A lysine just before the end of the target chain offers a binder two things at once: a charged tip for an acid to pair with, and a hydrocarbon stem for nonpolar side chains to lie against. The target is a thioesterase domain-containing protein from Lichtheimia, and the design is a 90-residue minibinder.

Target sequence: MKIDPGVLEDQPKLKEMLDQFVGCRDDRSSWEYSLYPSLTLKHASSTKLVWEFNVEKQHCNMTGNVHGGCVASLVDECSGFAAFTHQGRNQWKNFGVSVNISASYLRGIPGGETARVEVTTERVGKTLANFYVKIFDAKDRLCYTGNHTVFCTDPKI

Starting binder: GRRFDEDAREVLGRVLRYLYDDSNEDREELLEAIAERFPGRSAEEIVDAADEALLAVDQADIRAGRPVFQSVEERKDELVDALVAALAAQ

Structure prediction before any mutation:
């Protein structure tokens, strides 16, 4: 995983959580490692993350486009840090757990392209956070969408 | 008519706002209100039931393609009814 210069300057909690994942991001035995080397964080704000994803051969199905399971993994992993930019009263301390991941497949992205993954924070509460994901091809066409509901594991009382 | 009176339902609404909204609900005042209106239950039990109610409504909205609601007040009666049902099932 790469992070563009300056992206984390105003995001100390996000930086902390990314640093905590160093072992997981570099652990070749983890599922997440199949994506992390191909991801770059391009933008982070209180309501939005933007990633670039280099589509490699291992991410593709037999027809040479991004595998549907890989799309679901992008929805999961690209939005998994998004709670940590939230500026409201409900600031999460720990990683949550996914309770729903959904994906819609509108257009294939072929191997060799760089996709753009945009994550929008719909809300962050003490119990749940909701994220919406859009994935664009190199021609800026909307190719996939996704929803991610995450359950907070922090103590609430 | 519900199993809980109006004052108890209002406390349940405050629990939901505490968990969901960016609200000014004071944690200690909420704990006192829970103890007064639900003496046979711990605050943890009430919060666990509220988590279940919030999750159920959220997942129903996602399955139906409805937008994410932004505050408890948009869905208050539905959420309080779901919370009451979750407490009754315990």

Every structure and binding outcome here comes from computed models of the complex, with nothing measured.

That lysine, target K156, initially meets binder Y18, L19, V47 and D51. Binder residues 18 to 24 also reach target K126, R123, N90 and R89, while helix 3 crosses the target strands bearing V99, N100, L128, N130, T149 and F151. Each round edits the best binder so far, called the template.

## Round 1: V47 and A49

With V47->A and A49->I, predicted binding deteriorates sharply relative to the starting template. Valine 47, on helix 3, touches target K156 and I157, whereas alanine reaches only I157. Binder Y18 also loses its backbone hydrogen bond to target K126. Position 49 has no stable contact in either form, so lost packing at 47 is the likelier cause, though the edits are not separated. Neither is kept.

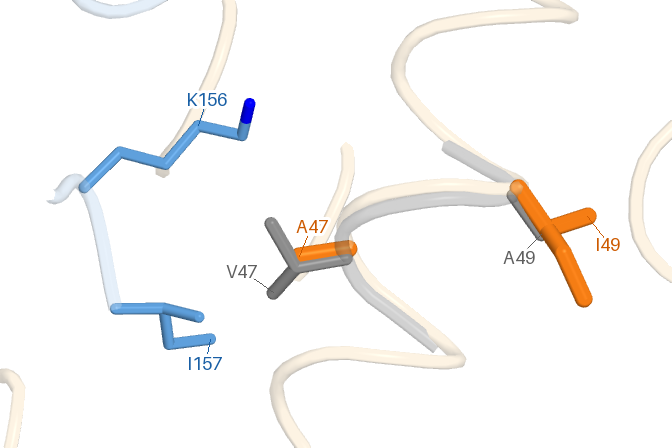
V47->A and A49->I with target K156 and I157; old side chains are gray, new ones orange and target residues blue. These views use one predicted model apiece and draw its polar contacts as dashes; some don't hold up in repeat predictions, and the text doesn't count them.

## Round 2: N24

Calculations indicate that N24->L is roughly neutral toward complex formation. This loop asparagine hydrogen-bonds to target R89, which leucine, having no polar side-chain group, only grazes. The bond therefore seems dispensable, a reminder that a visible contact need not contribute much. The template keeps N24.

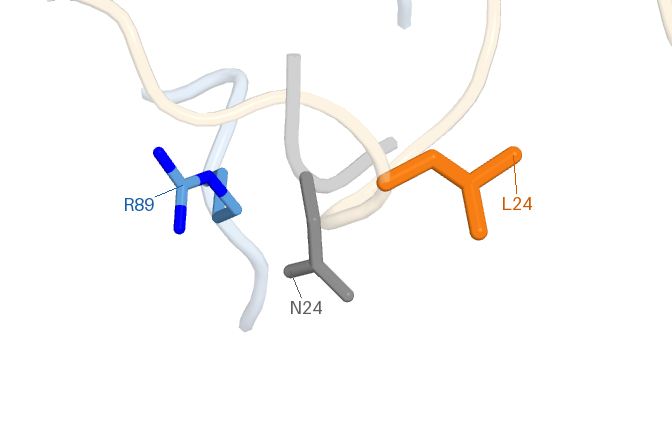
N24->L beside target R89.

## Round 3: Y20 and Q59

All told, the Y20->M and Q59->I variant is predicted to bind far more weakly, and is dropped. Tyrosine 20, ending helix 1, hydrogen-bonds to target R123 through both backbone and side chain; methionine retains only the packing. On helix 3, isoleucine 59 settles against target N100, which glutamine hardly reached. Losing the bonds to the arginine is a plausible cost, but either edit could contribute.

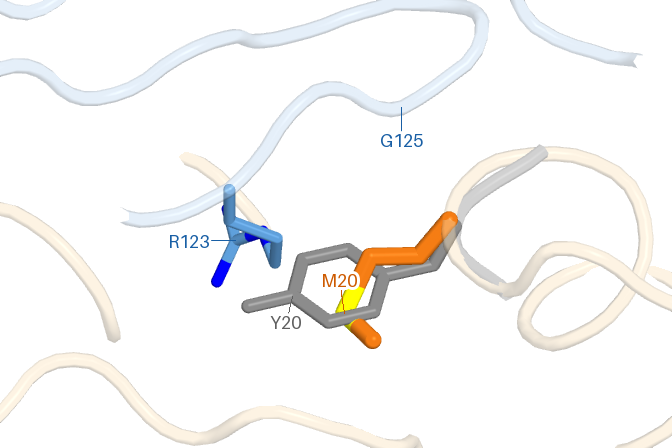
Y20->M with target R123 and G125.

## Round 4: L54

The model estimates that L54->F greatly diminishes binding. Leucine 54, on helix 3, only skims target T127 and L128, yet with phenylalanine the binder cannot be placed reliably. There are no trustworthy new contacts to interpret, although the site may depend on leucine's particular shape. Leucine stays.

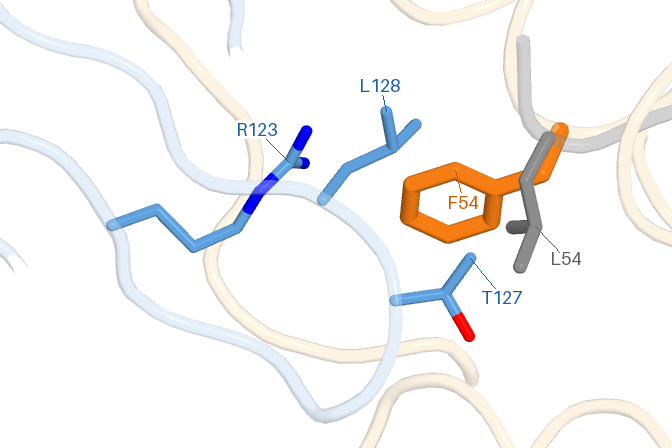
L54->F near target R123, T127 and L128.

## Round 5: D5

After D5->S, predicted binding remains about the same as the template's. Neither aspartate nor serine makes lasting contact with the target from this early loop, so the charge is probably too remote to matter. The edit is not adopted.

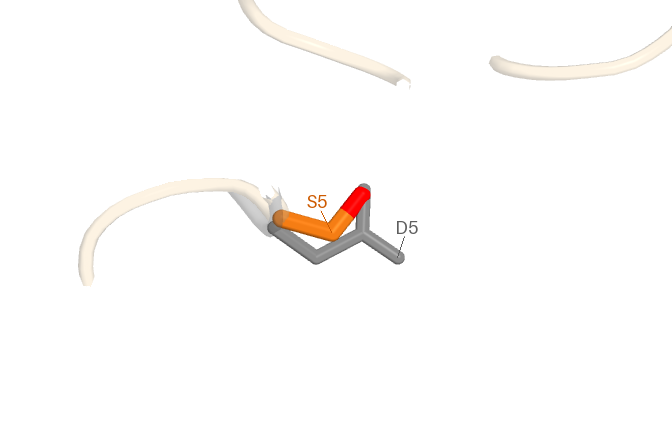
D5->S, with no target residue close enough to draw.

## Round 6: I62

Calculations indicate that I62->M favors complex formation. Isoleucine on helix 3 rests against target N100, while methionine reaches target N147 in this model. A longer, unbranched side chain may adapt better to the surface here, since even polar residues offer area for packing. M62 joins the template.

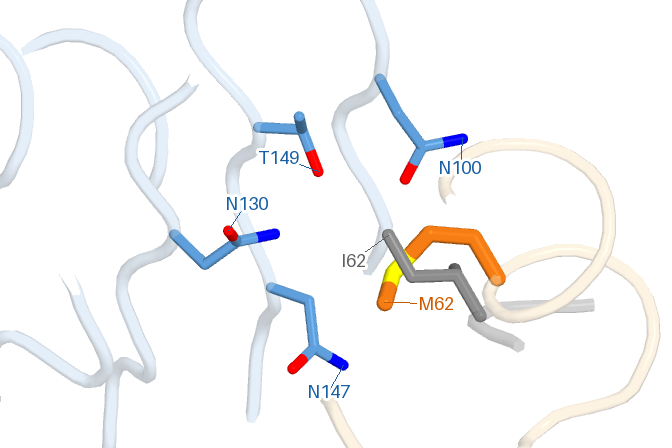
I62->M among target N100, N130, N147 and T149.

## Round 7: L54

The L54->M variant is expected to bind much more weakly, so the template stands. Leucine lightly touches target T127 and L128; methionine brushes only L128, and binder R27 loses contact with target I157. These small shifts do not explain so large a drop. Together with the phenylalanine result, they suggest that being hydrophobic is not enough at 54.

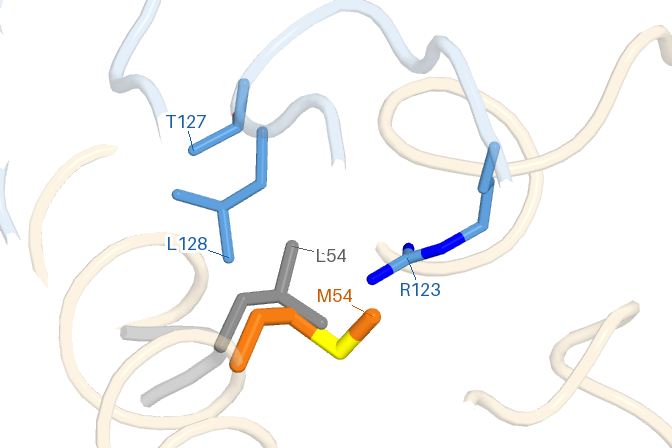
L54->M near target R123, T127 and L128.

## Round 8: S23 and Q70

By the model's estimate, S23->W with Q70->H cuts binding severely. Both are loop positions. Serine's backbone hydrogen-bonds to target R89, whereas tryptophan finds no consistent partner. Glutamine bonds to the backbone of target E122, whereas histidine merely grazes E122 and R123. Each edit gives up a polar link, so either could be responsible, and both are discarded.

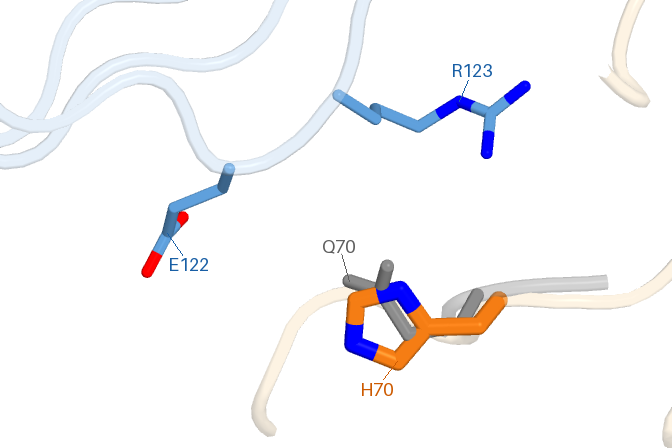
Q70->H beside target E122 and R123.

## Round 9: N24 and D58

With N24->D and D58->V, predicted binding falls far below the template's. Aspartate 58, on helix 3, lies against target L128 and hydrogen-bonds to target N130 and T149; valine preserves only the nonpolar contact. Aspartate at 24 loses the bond to target R89, and binder Y20 loses a bond to target R123. Since N24->L shed the same R89 bond harmlessly, suspicion falls on 58, though the new charge at 24 is untested alone. Neither edit stays.

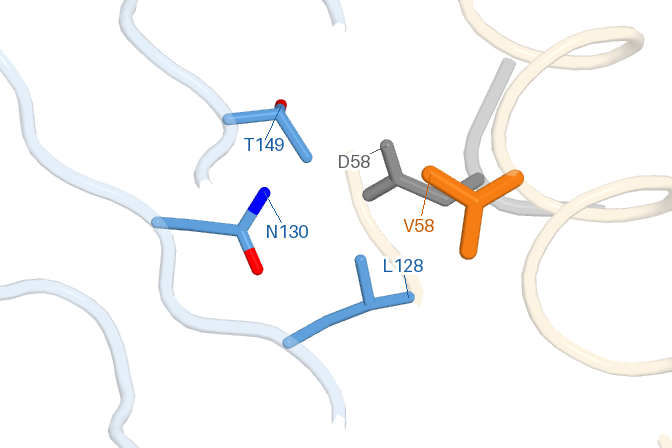
D58->V facing target L128, N130 and T149.

## Round 10: D21

In the calculations, D21->L strongly disfavors complex formation and is set aside. The backbone of this loop aspartate hydrogen-bonds to target N90. With leucine that bond disappears, leaving a glancing contact with target R123. Because the lost bond belongs to the backbone, the side chain may act indirectly, by shaping the loop.

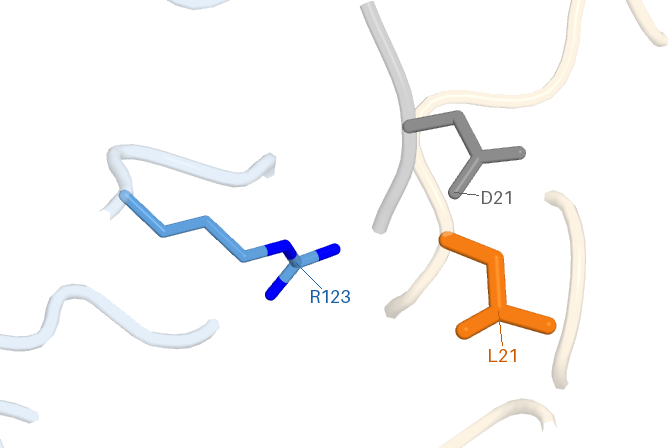
D21->L near target R123.

## Round 11: Y18 and V47

Overall, the Y18->W and V47->I variant is predicted to bind more strongly. On helix 1, tryptophan keeps the backbone hydrogen bond and packing with target K126. It gives up tyrosine's contact with target I157 and bond to the K156 backbone, and lies against K156 instead. Isoleucine 47 retains valine's partners, target K156 and I157, with an extra carbon. Fuller packing around the lysine may explain the gain, but neither edit can be credited alone. Both enter the template.

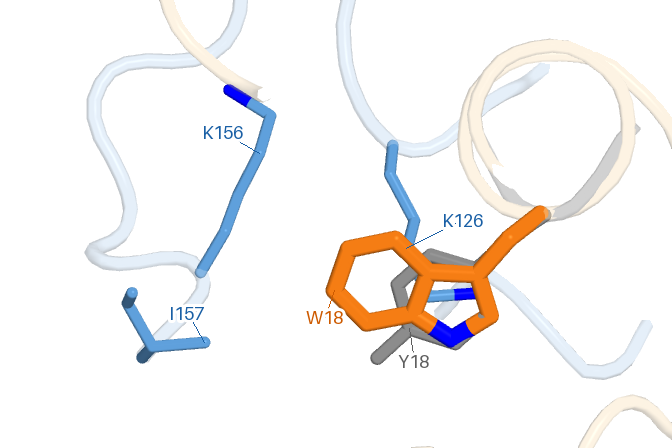
Y18->W with target K126, K156 and I157.

## Round 12: L19 and M62

The model estimates that L19->Q with M62->D greatly reduces binding. On helix 1, glutamine keeps the backbone bond to target K126 and adds a bond to target T127, but both it and binder W18 lose contact with target K156. Methionine 62, which rests on target N100 in the current template, becomes an aspartate hydrogen-bonded to it. Polar groups must shed water to form such bonds, which may not repay the lost packing. The template is unchanged.

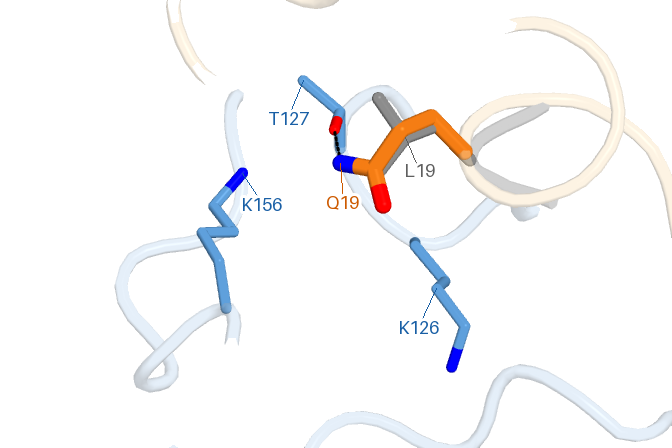
L19->Q with target K126, T127 and K156.

## Round 13: D22 and E44

For D22->Q with E44->Y, predicted binding deteriorates steeply. In the template, loop residue D22 forms a salt bridge with target R89 and hydrogen-bonds to its backbone, while E44 on helix 3 touches target I157. The variant has no dependable modelled arrangement, so its contacts cannot be read. Removing the charge at 22 or adding bulk at 44 could each do harm. Neither is retained.

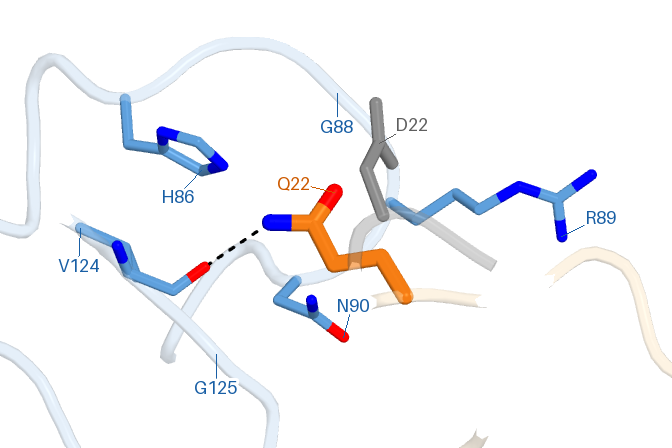
D22->Q with nearby target residues, including G88, R89 and N90.

## Round 14: D51

Calculations indicate that D51->I heavily disfavors complex formation. Aspartate 51, on helix 3, forms a salt bridge with target K156 and a hydrogen bond with target T127. Isoleucine still fits against target T127 and F151 but can make neither polar interaction, and binder W18 loses its backbone bond to target K126. New contacts elsewhere apparently cannot replace the carboxylate's work, and D51 stays.

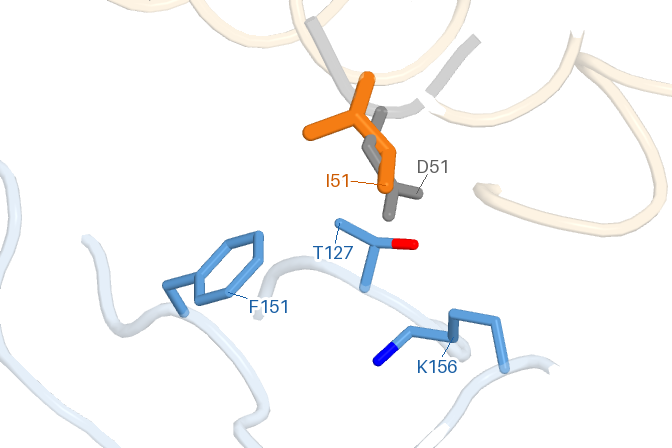
D51->I among target T127, F151 and K156.

## Round 15: D22 and R27

The D22->E and R27->K variant is predicted to bind far more weakly. Glutamate scarcely meets target R89, where aspartate held a salt bridge, and neighboring binder D21 loses its bond to target N90. On helix 2, lysine only brushes target I157, against which arginine rested. Both edits conserve charge, so length and shape seem to matter at one or both positions. The pair is dropped.

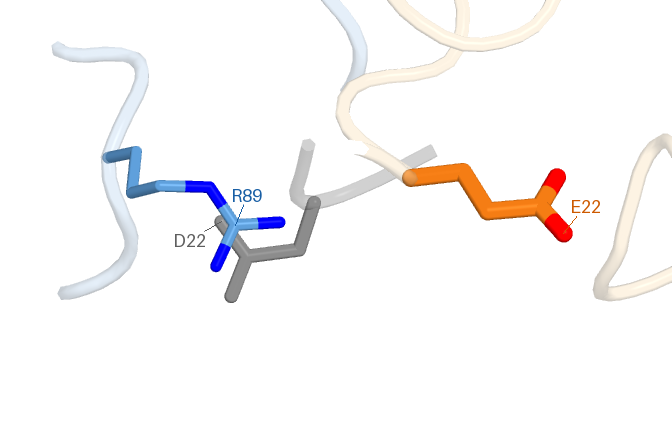
D22->E beside target R89, with the old binder laid onto the new pose.

## Round 16: I47 and D51

According to the model, I47->M with D51->H diminishes binding. Methionine keeps target I157 but loses target K156. Histidine preserves the hydrogen bond to target T127 and touches target L128 and F151, but lacks the salt bridge. That surviving bond may be why the decline is milder than with D51->I, although the second edit clouds the comparison. The template keeps I47 and D51.

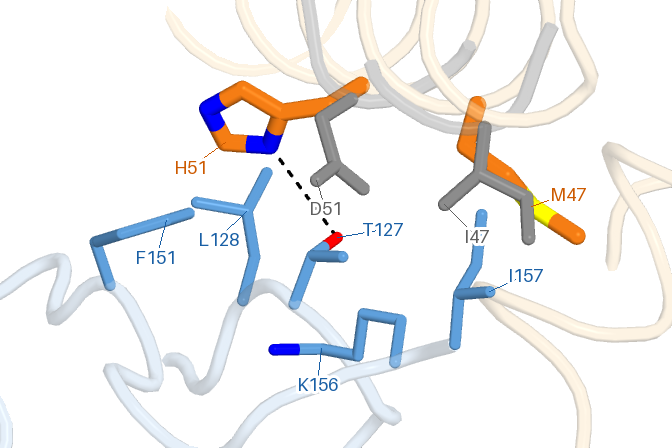
I47->M and D51->H with target T127, L128, F151, K156 and I157.

## Round 17: L31 and F69

With L31->I and F69->P, predicted binding drops far below the template's. Leucine 31, on helix 2, sits against target I157, which isoleucine hardly reaches. Loop position 69 only skims target R123 in either form. The contacts explain little; altered branching in the helix or proline's constraint on the loop might disturb the binder's own shape. Neither edit is kept.

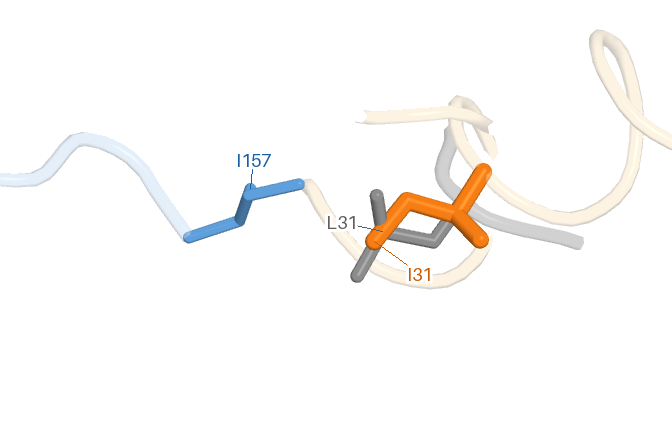
L31->I beside target I157.

## What the target wants

The best design is the template from round 11, carrying Y18->W, V47->I and I62->M. It is predicted to bind better than the start, and its interface is modelled with confidence.

Final binder: GRRFDEDAREVLGRVLRWLYDDSNEDREELLEAIAERFPGRSAEEIIDAADEALLAVDQADMRAGRPVFQSVEERKDELVDALVAALAAQ

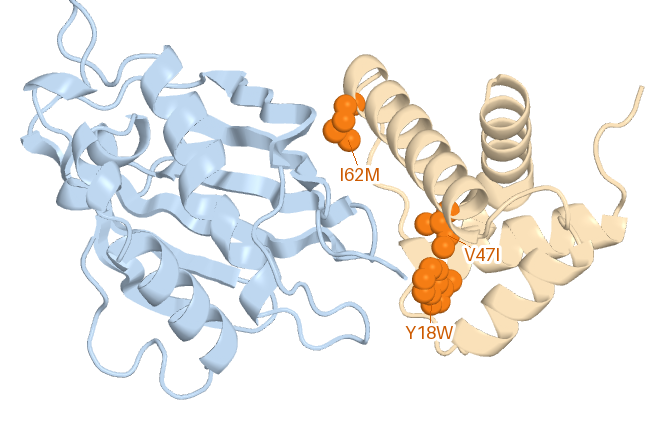
The final complex, with the target pale blue, the binder pale orange and side chains that differ from the start as orange spheres.

The predictions favor a binder that serves both parts of target K156, with aspartate at 51 for its charge and W18, L19 and I47 for nonpolar packing. Binder R27, L31 and E44 surround the adjacent target I157. Along the target strands, the favored binder has leucine at 54, aspartate at 58 to bond with target N130 and T149, and a flexible methionine at 62. Around its loop after helix 1, it keeps Y20 for target R123 and short aspartates at 21 and 22 for target N90 and R89.

Single edits support the preferences at 21, 51, 54 and 62; the rest are inferred from paired edits and contacts. Positions 5 and 24 tolerate serine and leucine, respectively. The predictions argue against making the interface aspartates hydrophobic, trading packing around the lysine for new hydrogen bonds, and assuming that a similar side chain will fit just as well.